# Substitutions in a nanobody designed against a DUF2284 protein

The target was a bacterial DUF2284 domain-containing protein.

Target sequence: MAKIVKVKVSSEVLLQDMEKFRQRAIEIGATDAKIITTDMVIIDERVRAKCTYPKCDFYGTNANCPPHAMDLDQVRKLVESYRYAIFTMLRCGTREIIKETNQVQAKNYEIVGRLEAEAFYEGYHLALAFGGGPCKQLWCPDQDCAVLQGHSCRVRLKSRSSMEGEGMDAFSMAINAGWEIYPIGTNMDPKEAPYGTKLGIVFIY

Starting nanobody, numbered sequentially: EVQLVESGGGLVQAGGSLRLSCVASGISFERLFVAWYRQPPGNERDWVATITRKDIDYADSVKGRFTVSRDNAKNTLYLQMNSLEPEDTATYYCWDVIYQIWGQGTLVTVSS

A model of the two together, with the target as the first chain:
Amino acid sequence: MAKIVKVKVSSEVLLQDMEKFRQRAIEIGATDAKIITTDMVIIDERVRAKCTYPKCDFYGTNANCPPHAMDLDQVRKLVESYRYAIFTMLRCGTREIIKETNQVQAKNYEIVGRLEAEAFYEGYHLALAFGGGPCKQLWCPDQDCAVLQGHSCRVRLKSRSSMEGEGMDAFSMAINAGWEIYPIGTNMDPKEAPYGTKLGIVFIY
Amino acid sequence: EVQLVESGGGLVQAGGSLRLSCVASGISFERLFVAWYRQPPGNERDWVATITRKDIDYADSVKGRFTVSRDNAKNTLYLQMNSLEPEDTATYYCWDVIYQIWGQGTLVTVSS
């Protein structure tokens, strides 16, 4: 049952709802989730630079990656318009990250997308989710992006922007939140790290 | 090990003041998101105040009388309680929202 839109929320009600969303993220499949304030979100030009130097295979190929992603000053304004977010972590085996990237990335997007929808129906009508990794890799690898062609997104209910595509330093944010993060490379021996991690965020209020 | 420890509770007459402390160990209040709650005898926990890096909110029943502050060097939050009333009698708890940790509580008794 959809709830009335919550334009102003007392801190007590907000904390109760944020705890429900945190627990819900874990029920959907996140390994862990934390309530954070938006001043903990790090927007860094160097994150955006990694899309260009050298140019990423997904650069310019979809509406959610540079140069079509938001300008970082606009991302900063967007983040500042919220107070609270749910920060999600999905831990998986190093082998899974290296060999089954799409499956893990799709699960990560499912977590934040479902949480966004549930928050929307709870009355947080501006809830907004970000996942990890480019949407084109998952759903449109062999097709041109419909949005760039002037049409609706083919996977509108599933597709989201990524934290790193919008310039968020998800790894530093995770370390600051108390999680252990290990970098994983495609040529890495799986034994060189204990696990891999996918991150997501849902801005709630 | 991560812990929050409240202290500073005690017996005080109505109209008096107390300052409670919440000391963190194993975590830093640098990324501050903490709430104070209180549990009156025989009742459920009631929200008192929330402090983040940018904002502090108070319950209407304590606004103007209670003030939250912090000392980052001591990794400590304070709850300054002034103009205490018998209705403020409760066990006071701090709760770190990010790490999901409660302190053990400190008892405040306000006599008439």
């Amino acid at each position: 049952m959809a709830k009335i839109v919550k334009v102003k929320v007392s801190s007590e009600v907000l904390l109760q709802d944020m705890e429900k969303f945190r627990q819900r993220a874990i029920e959907i499949g996140a390994t862990d989730a934390k309530i954070i304030t938006t001043d903990m979100v790090i927007i860094d030009e160097r994150v955006r630079a990694k899309c260009t130097y050298p140019k990423c295979d997904f650069y310019g190929t979809n509406a959610n990656c540079p140069p079509h992603a938001m300008d970082l000053d606009q991302v900063r304004k967007l983040v500042e318009s919220y107070r609270y977010a749910i920060f999600t972590m999905l831990r998986c085996g190093t082998r899974e990250i290296i060999k089954e990237t799409n499956q893990v990335q799709a699960k990560n997007y499912e977590i934040v997308g479902r949480l966004e929808a549930e928050a929307f129906y709870e009355g947080y009508h501006l809830a907004l989710a970000f996942g990890g990794g480019p949407c084109k890799q998952l759903w449109c690898p062999d097709q041109d992006c419909a949005v760039l062609q002037g049409h609706s997104c083919r996977v509108r209910l599933k597709s989201r922007s990524s934290m790193e595509g919008e310039g968020m330093d998800a790894f530093s944010m995770a370390i600051n939140a108390g999680w252990e993060i290990y970098p994983i490379g495609t040529n890495m021996d799986p034994k060189e790290a204990p696990y891999g991690t996918k991150l997501g965020i849902v801005f709630i209020y | 090990e991560v812990q929050l420890v409240e202290s500073g509770g005690g017996l005080v007459q109505a109209g008096g003041s107390l300052r409670l402390s919440c000391v963190a160990s194993g975590i830093s209040f640098e990324r501050l998101f903490v709430a104070w709650y209180r549990q009156p005898p025989g009742n459920e926990r009631d929200w008192v105040a929330t402090i983040t890096r940018k904002d502090i909110d108070y319950a209407d029943s304590v606004k103007g009388r209670f003030t939250v502050s912090r000392d980052n060097a001591k990794n400590t939050l304070y709850l300054q309680m002034n103009s205490l009333e018998p209705e403020d009698t409760a066990t006071y708890y701090c709760w770190d929202v990010i790490y999901q940790i409660w302190g053990q509580g400190t008892l405040v008794t306000v006599s008439s």

All structures and outcomes below were computed, and none was confirmed by experiment.

## Polar contacts of CDR2 and CDR3

The first candidate combined D57R and Y99W. In the starting design, the initial parent, D57 lay against target S11, while Y99 only grazed target K34, N176, A177 and G178. The candidate underperformed severely in silico and could not be placed reliably on the target. Arginine may have been repelled by nearby target R83, although the tryptophan could also have contributed.

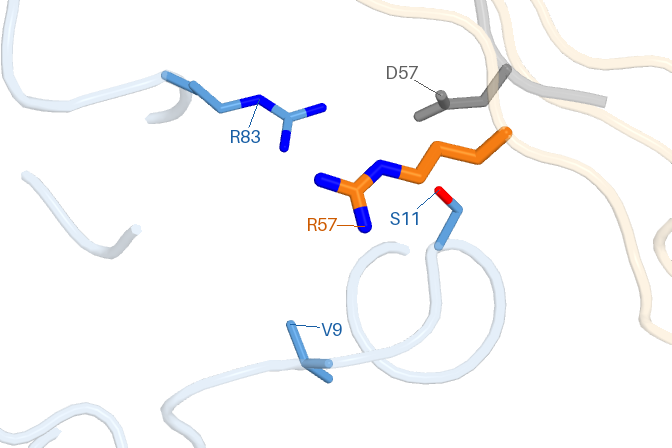
D57R near target V9, S11 and R83, with the old side chain gray, the new one orange and target residues blue. Here and below, any dashes link polar atoms that lie close in one sampled model; the description keeps to bonds found in a majority of the models.

Next came D57E, I98H and Q100S, where the old residues touched target S11, M40 and R22, respectively. This candidate outperformed the parent in silico and replaced it. E57 hydrogen-bonded to target S11 and formed a salt bridge with target R83, plausibly through its longer reach. H98 rested against target K34 and A177 and hydrogen-bonded to the I35 backbone, while S100 preserved glutamine's hydrogen bond to target R22. Binder W95 also gained contact with target E19. No single substitution could be credited.

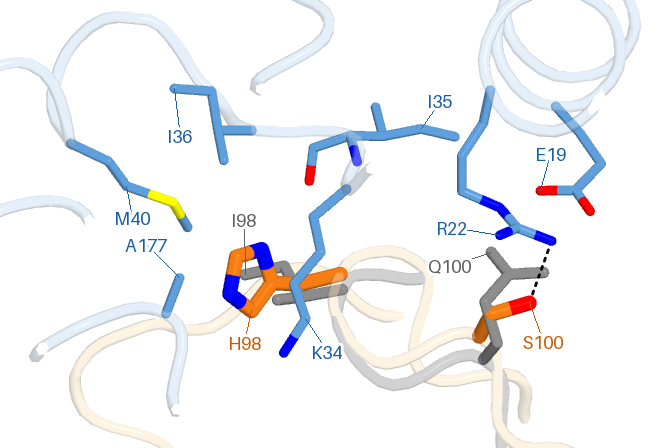
I98H and Q100S with target E19, R22, K34, I35, M40 and A177.

## CDR1 and the central target strand

F33N, T52A and S100G were tested together. F33 had nestled among target L15, I35, I36, T37 and Y84, T52 had touched target T37, and S100 had bonded to target R22. The result fell far below the parent in silico, with no dependable binding geometry. Shrinking all three side chains may have removed too much contact at once.

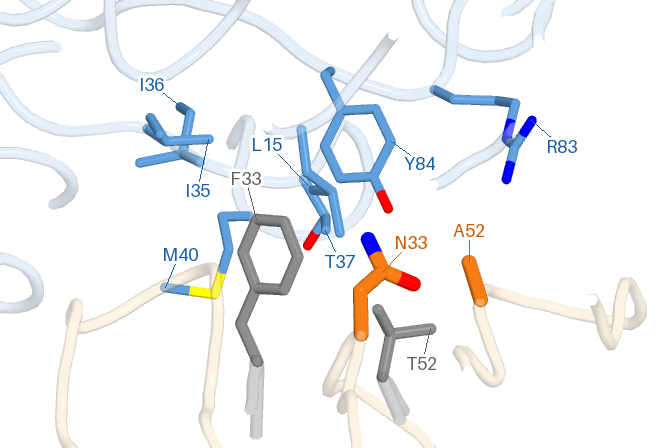
F33N and T52A near target L15, I35, T37 and Y84.

Another candidate carried F33E, V97F and H98T. Besides the F33 ring, it altered V97, which met target L15 and I35, and H98, which bonded to the target backbone. It underperformed heavily in silico, and its contacts were uncertain. A carboxylate beside nonpolar residues, crowding by phenylalanine and loss of the histidine bond were all possible causes.

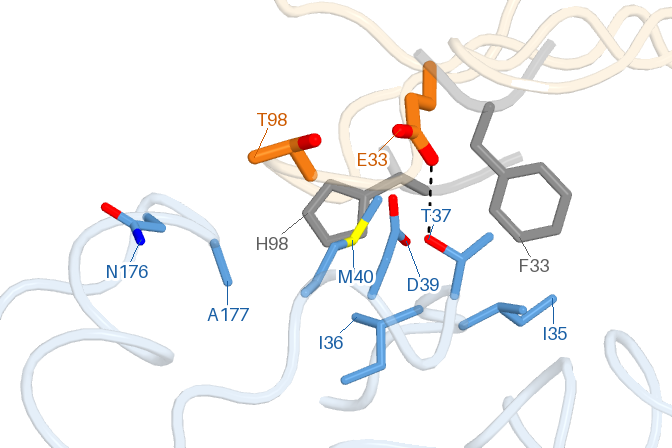
F33E and H98T with target I35, T37, D39, M40 and A177.

F33E was then paired with R53T, replacing both the ring and an arginine that formed a salt bridge with target D39. Performance in silico was again far below the parent's, without a reliable complex. Both substitutions made the binder more negative, which probably suited the neighborhood of target D39 poorly.

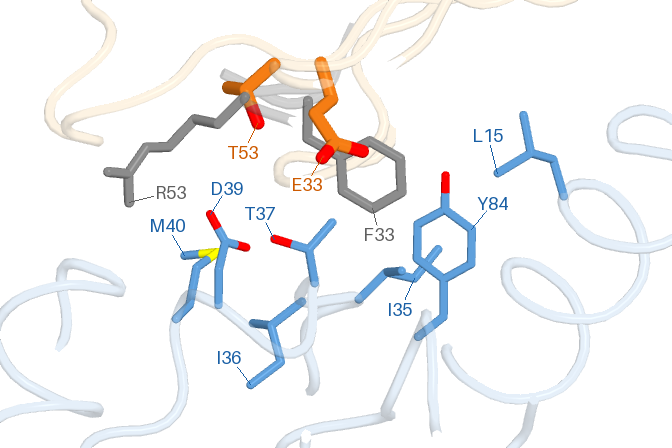
F33E and R53T near target L15, I35, T37 and D39.

R31Q and S100L changed residues that hydrogen-bonded to target N176 and R22, respectively. The pair underperformed by a wide margin in silico, leaving the interface undefined. Leucine cannot reproduce a hydroxyl's hydrogen bond, which may have mattered, but its effect was not separated from that of R31Q.

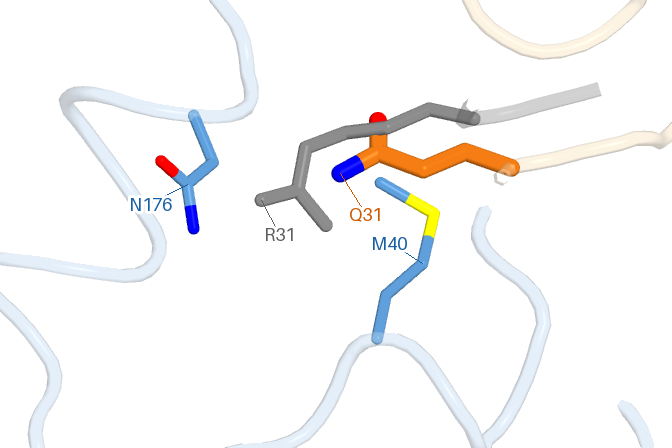
R31Q beside target M40 and N176.

## The surface around target L15, D39 and N176

In the candidate with T50R and R53N, the original threonine had touched target L15 and the arginine had paired with target D39. It underperformed sharply in silico, and no trustworthy arrangement emerged. A long, charged side chain at position 50 may have fitted badly against the target leucine.

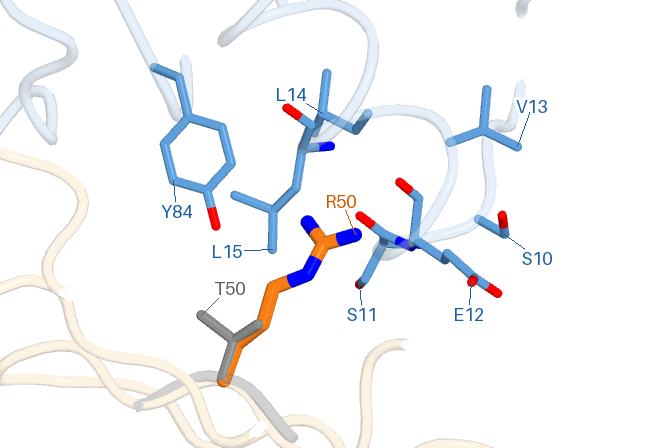
T50R, overlaid on the parent's pose, near target S11, E12, L15 and Y84.

T50D, H98D and Y99L altered the contact with target L15, the bond to the target I35 backbone and a glancing contact around target K34. The parent far outperformed this candidate in silico. The new contacts could not be assigned, but partly burying aspartates without suitable partners would be expected to be costly.

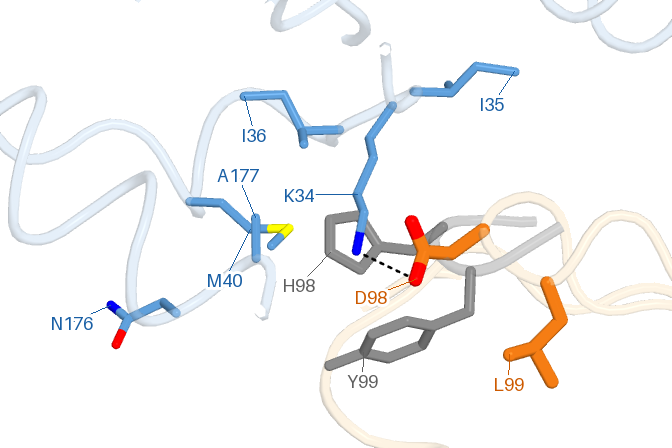
H98D and Y99L with target K34, I35, N176 and A177.

R31G, R53N and D55E were combined next. R31 had bonded to target N176, R53 had paired with target D39, and D55 had scarcely reached target R83. The candidate underperformed in silico, though it kept a defined interface. N53 hydrogen-bonded to target D39 and E55 formed a salt bridge with target R83, but G31 made no lasting contact. Binder F33 also lost target I36, and binder W47 lost a backbone hydrogen bond with target E12. Glycine may have loosened CDR1, although it was not tested alone.

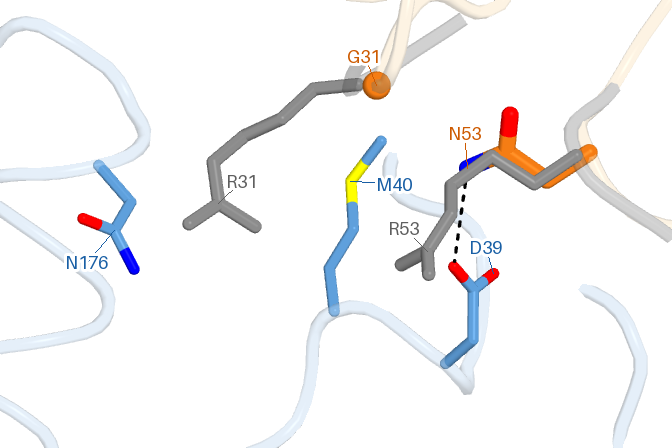
R31G and R53N near target D39, M40 and N176.

L32V changed a residue with no consistent target contact, while the accompanying H98W replaced the histidine beside target K34, I35 and A177. In silico, this candidate underperformed greatly and had no reliable placement. Tryptophan may have been too large for the site, or valine may have disturbed CDR1.

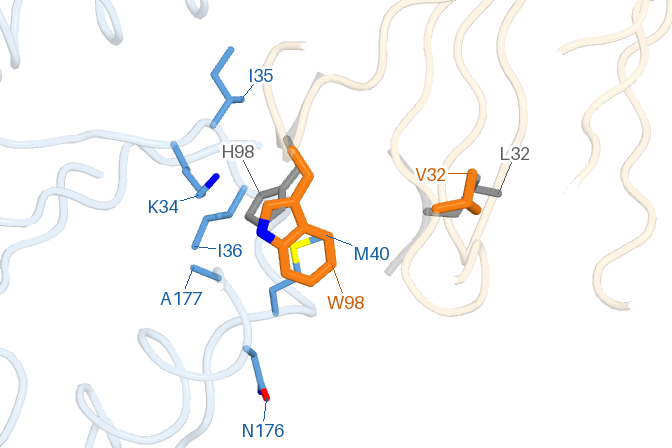
H98W and L32V with target K34, I35, M40 and A177.

## The strand from target K34 to T37

F33P was paired with R53N, exchanging the ring that spanned target L15, I35 to T37 and Y84, and the arginine facing target D39. The candidate outperformed the parent in silico, and both substitutions were carried forward. P33 sat against target T37, while N53 touched and hydrogen-bonded to target D39. Binder S100 gained a bond to target E19, whereas binder R31 lost target N176.

The contacts alone did not explain the gain, though proline may have stiffened CDR1 in a favorable shape. Neither the ring nor the D39 salt bridge was indispensable, which suggested that the earlier R53N candidates had suffered from their other substitutions, or that N53 needed a different residue at position 33.

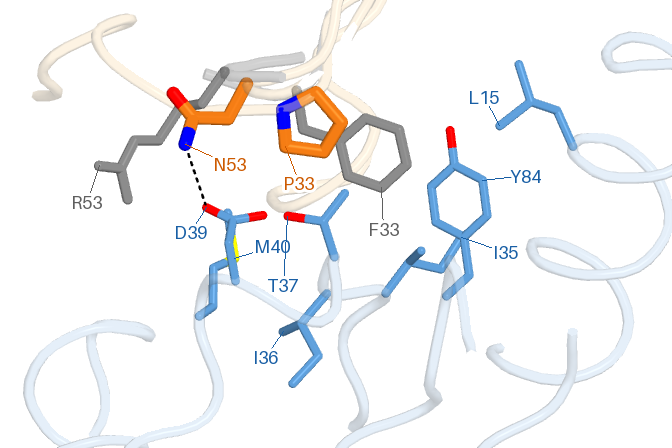
F33P and R53N near target L15, I35, T37, D39 and Y84.

D55E and V97I each added a methylene group, to an aspartate that brushed target R83 and a valine lying against target L15 and I35. Together they outperformed in silico, giving a new parent. E55 formed a salt bridge with target R83, and I97 kept valine's partners. Binder K54 gained a hydrogen bond to target T38, while binder T50 lost target L15. Better charge pairing and fuller nonpolar packing were both plausible contributors.

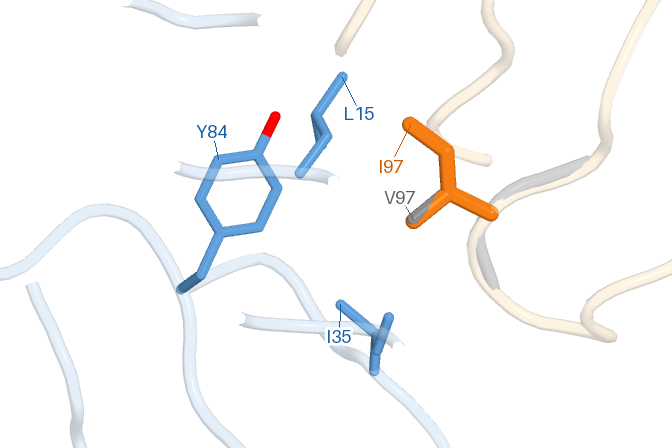
V97I beside target L15, I35 and Y84.

P33S and H98M replaced the proline, by then against target T37 and M40, and the histidine bonded to the target I35 backbone. This candidate roughly matched the parent in silico and was not adopted. S33 only skimmed target T37, while M98 spread across target K34, I36, M40 and A177. Binder K54 gained contacts with target D39 and the Y82 backbone, and binder S100 lost its bond to target R22. The gains may have offset the losses.

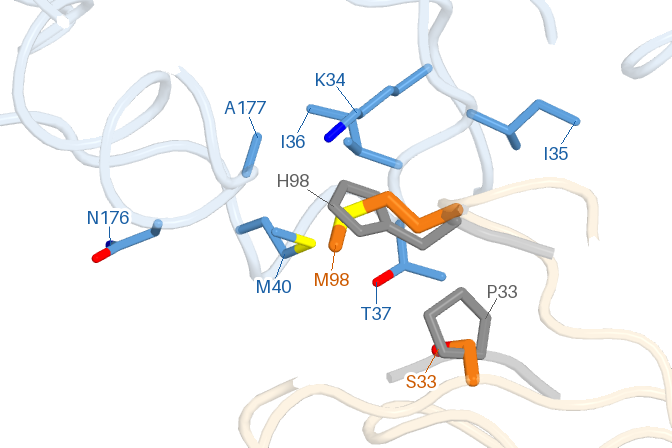
H98M and P33S with target K34, I36, T37, M40 and A177.

## The polar rim

E57W came with S100Q, which restored the starting glutamine. E57 had engaged target S11 and R83, and S100 had bonded to target E19 and R22. The combination underperformed markedly in silico, with no credible docked structure. As with D57R, removing the acid near target R83 was a likely cause, though S100Q may have added to it.

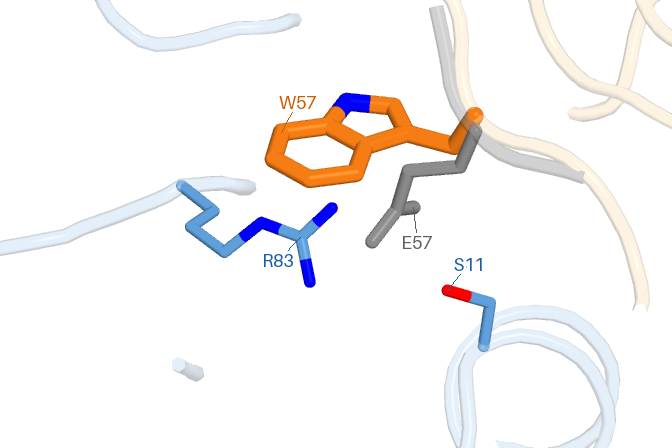
E57W, overlaid on the parent's pose, beside target S11 and R83.

P33T, N53H and K54A changed the residue against target T37 and M40 and those hydrogen-bonded to target D39 and T38. The candidate trailed the parent badly in silico, and its contacts remained unresolved. Disrupting the CDR2 hydrogen bonds while releasing proline's constraint may have been responsible.

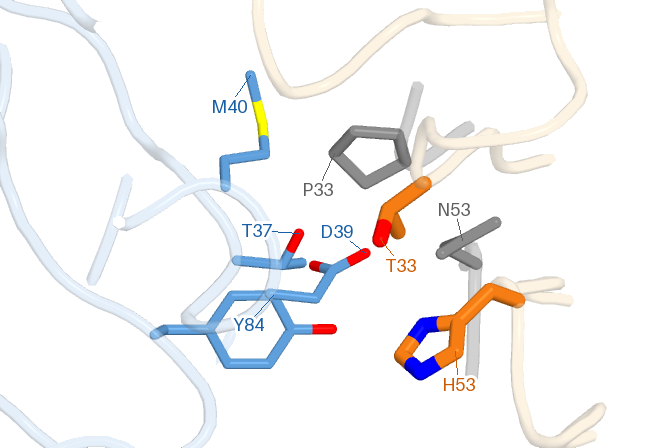
P33T and N53H near target T37, D39, M40 and Y84.

## The complete interface

The best design carried F33P, R53N, D55E, D57E, V97I, I98H and Q100S. It far outperformed the starting nanobody in silico, and its interface was predicted with confidence.

Final sequence: EVQLVESGGGLVQAGGSLRLSCVASGISFERLPVAWYRQPPGNERDWVATITNKEIEYADSVKGRFTVSRDNAKNTLYLQMNSLEPEDTATYYCWDIHYSIWGQGTLVTVSS

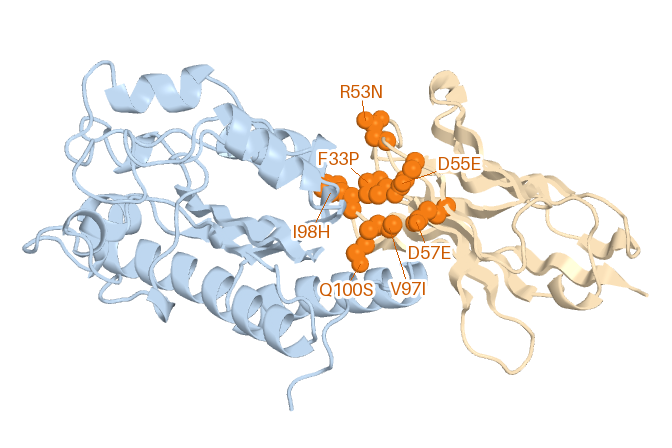
The final complex, with the target pale blue, the binder pale orange and side chains that differ from the start as orange spheres.

Because substitutions were always tested in groups, preferences at single positions remained inferences. The predictions favored glutamates at binder positions 55 and 57 facing target R83, and an aliphatic residue, preferably isoleucine, at 97 against target L15 and I35. They also favored proline at 33 over target T37 and M40, together with asparagine at 53 and lysine at 54 to hydrogen-bond with target D39 and T38. Histidine at 98 suited the target I35 backbone, with methionine tolerated alongside P33S, and a small hydroxyl side chain at 100 suited target E19 and R22.

The predictions disfavored combinations that removed the acid at binder position 57, put a charge at 50, placed an acid at 33 or 98, or introduced a large aromatic residue at 97 or 98.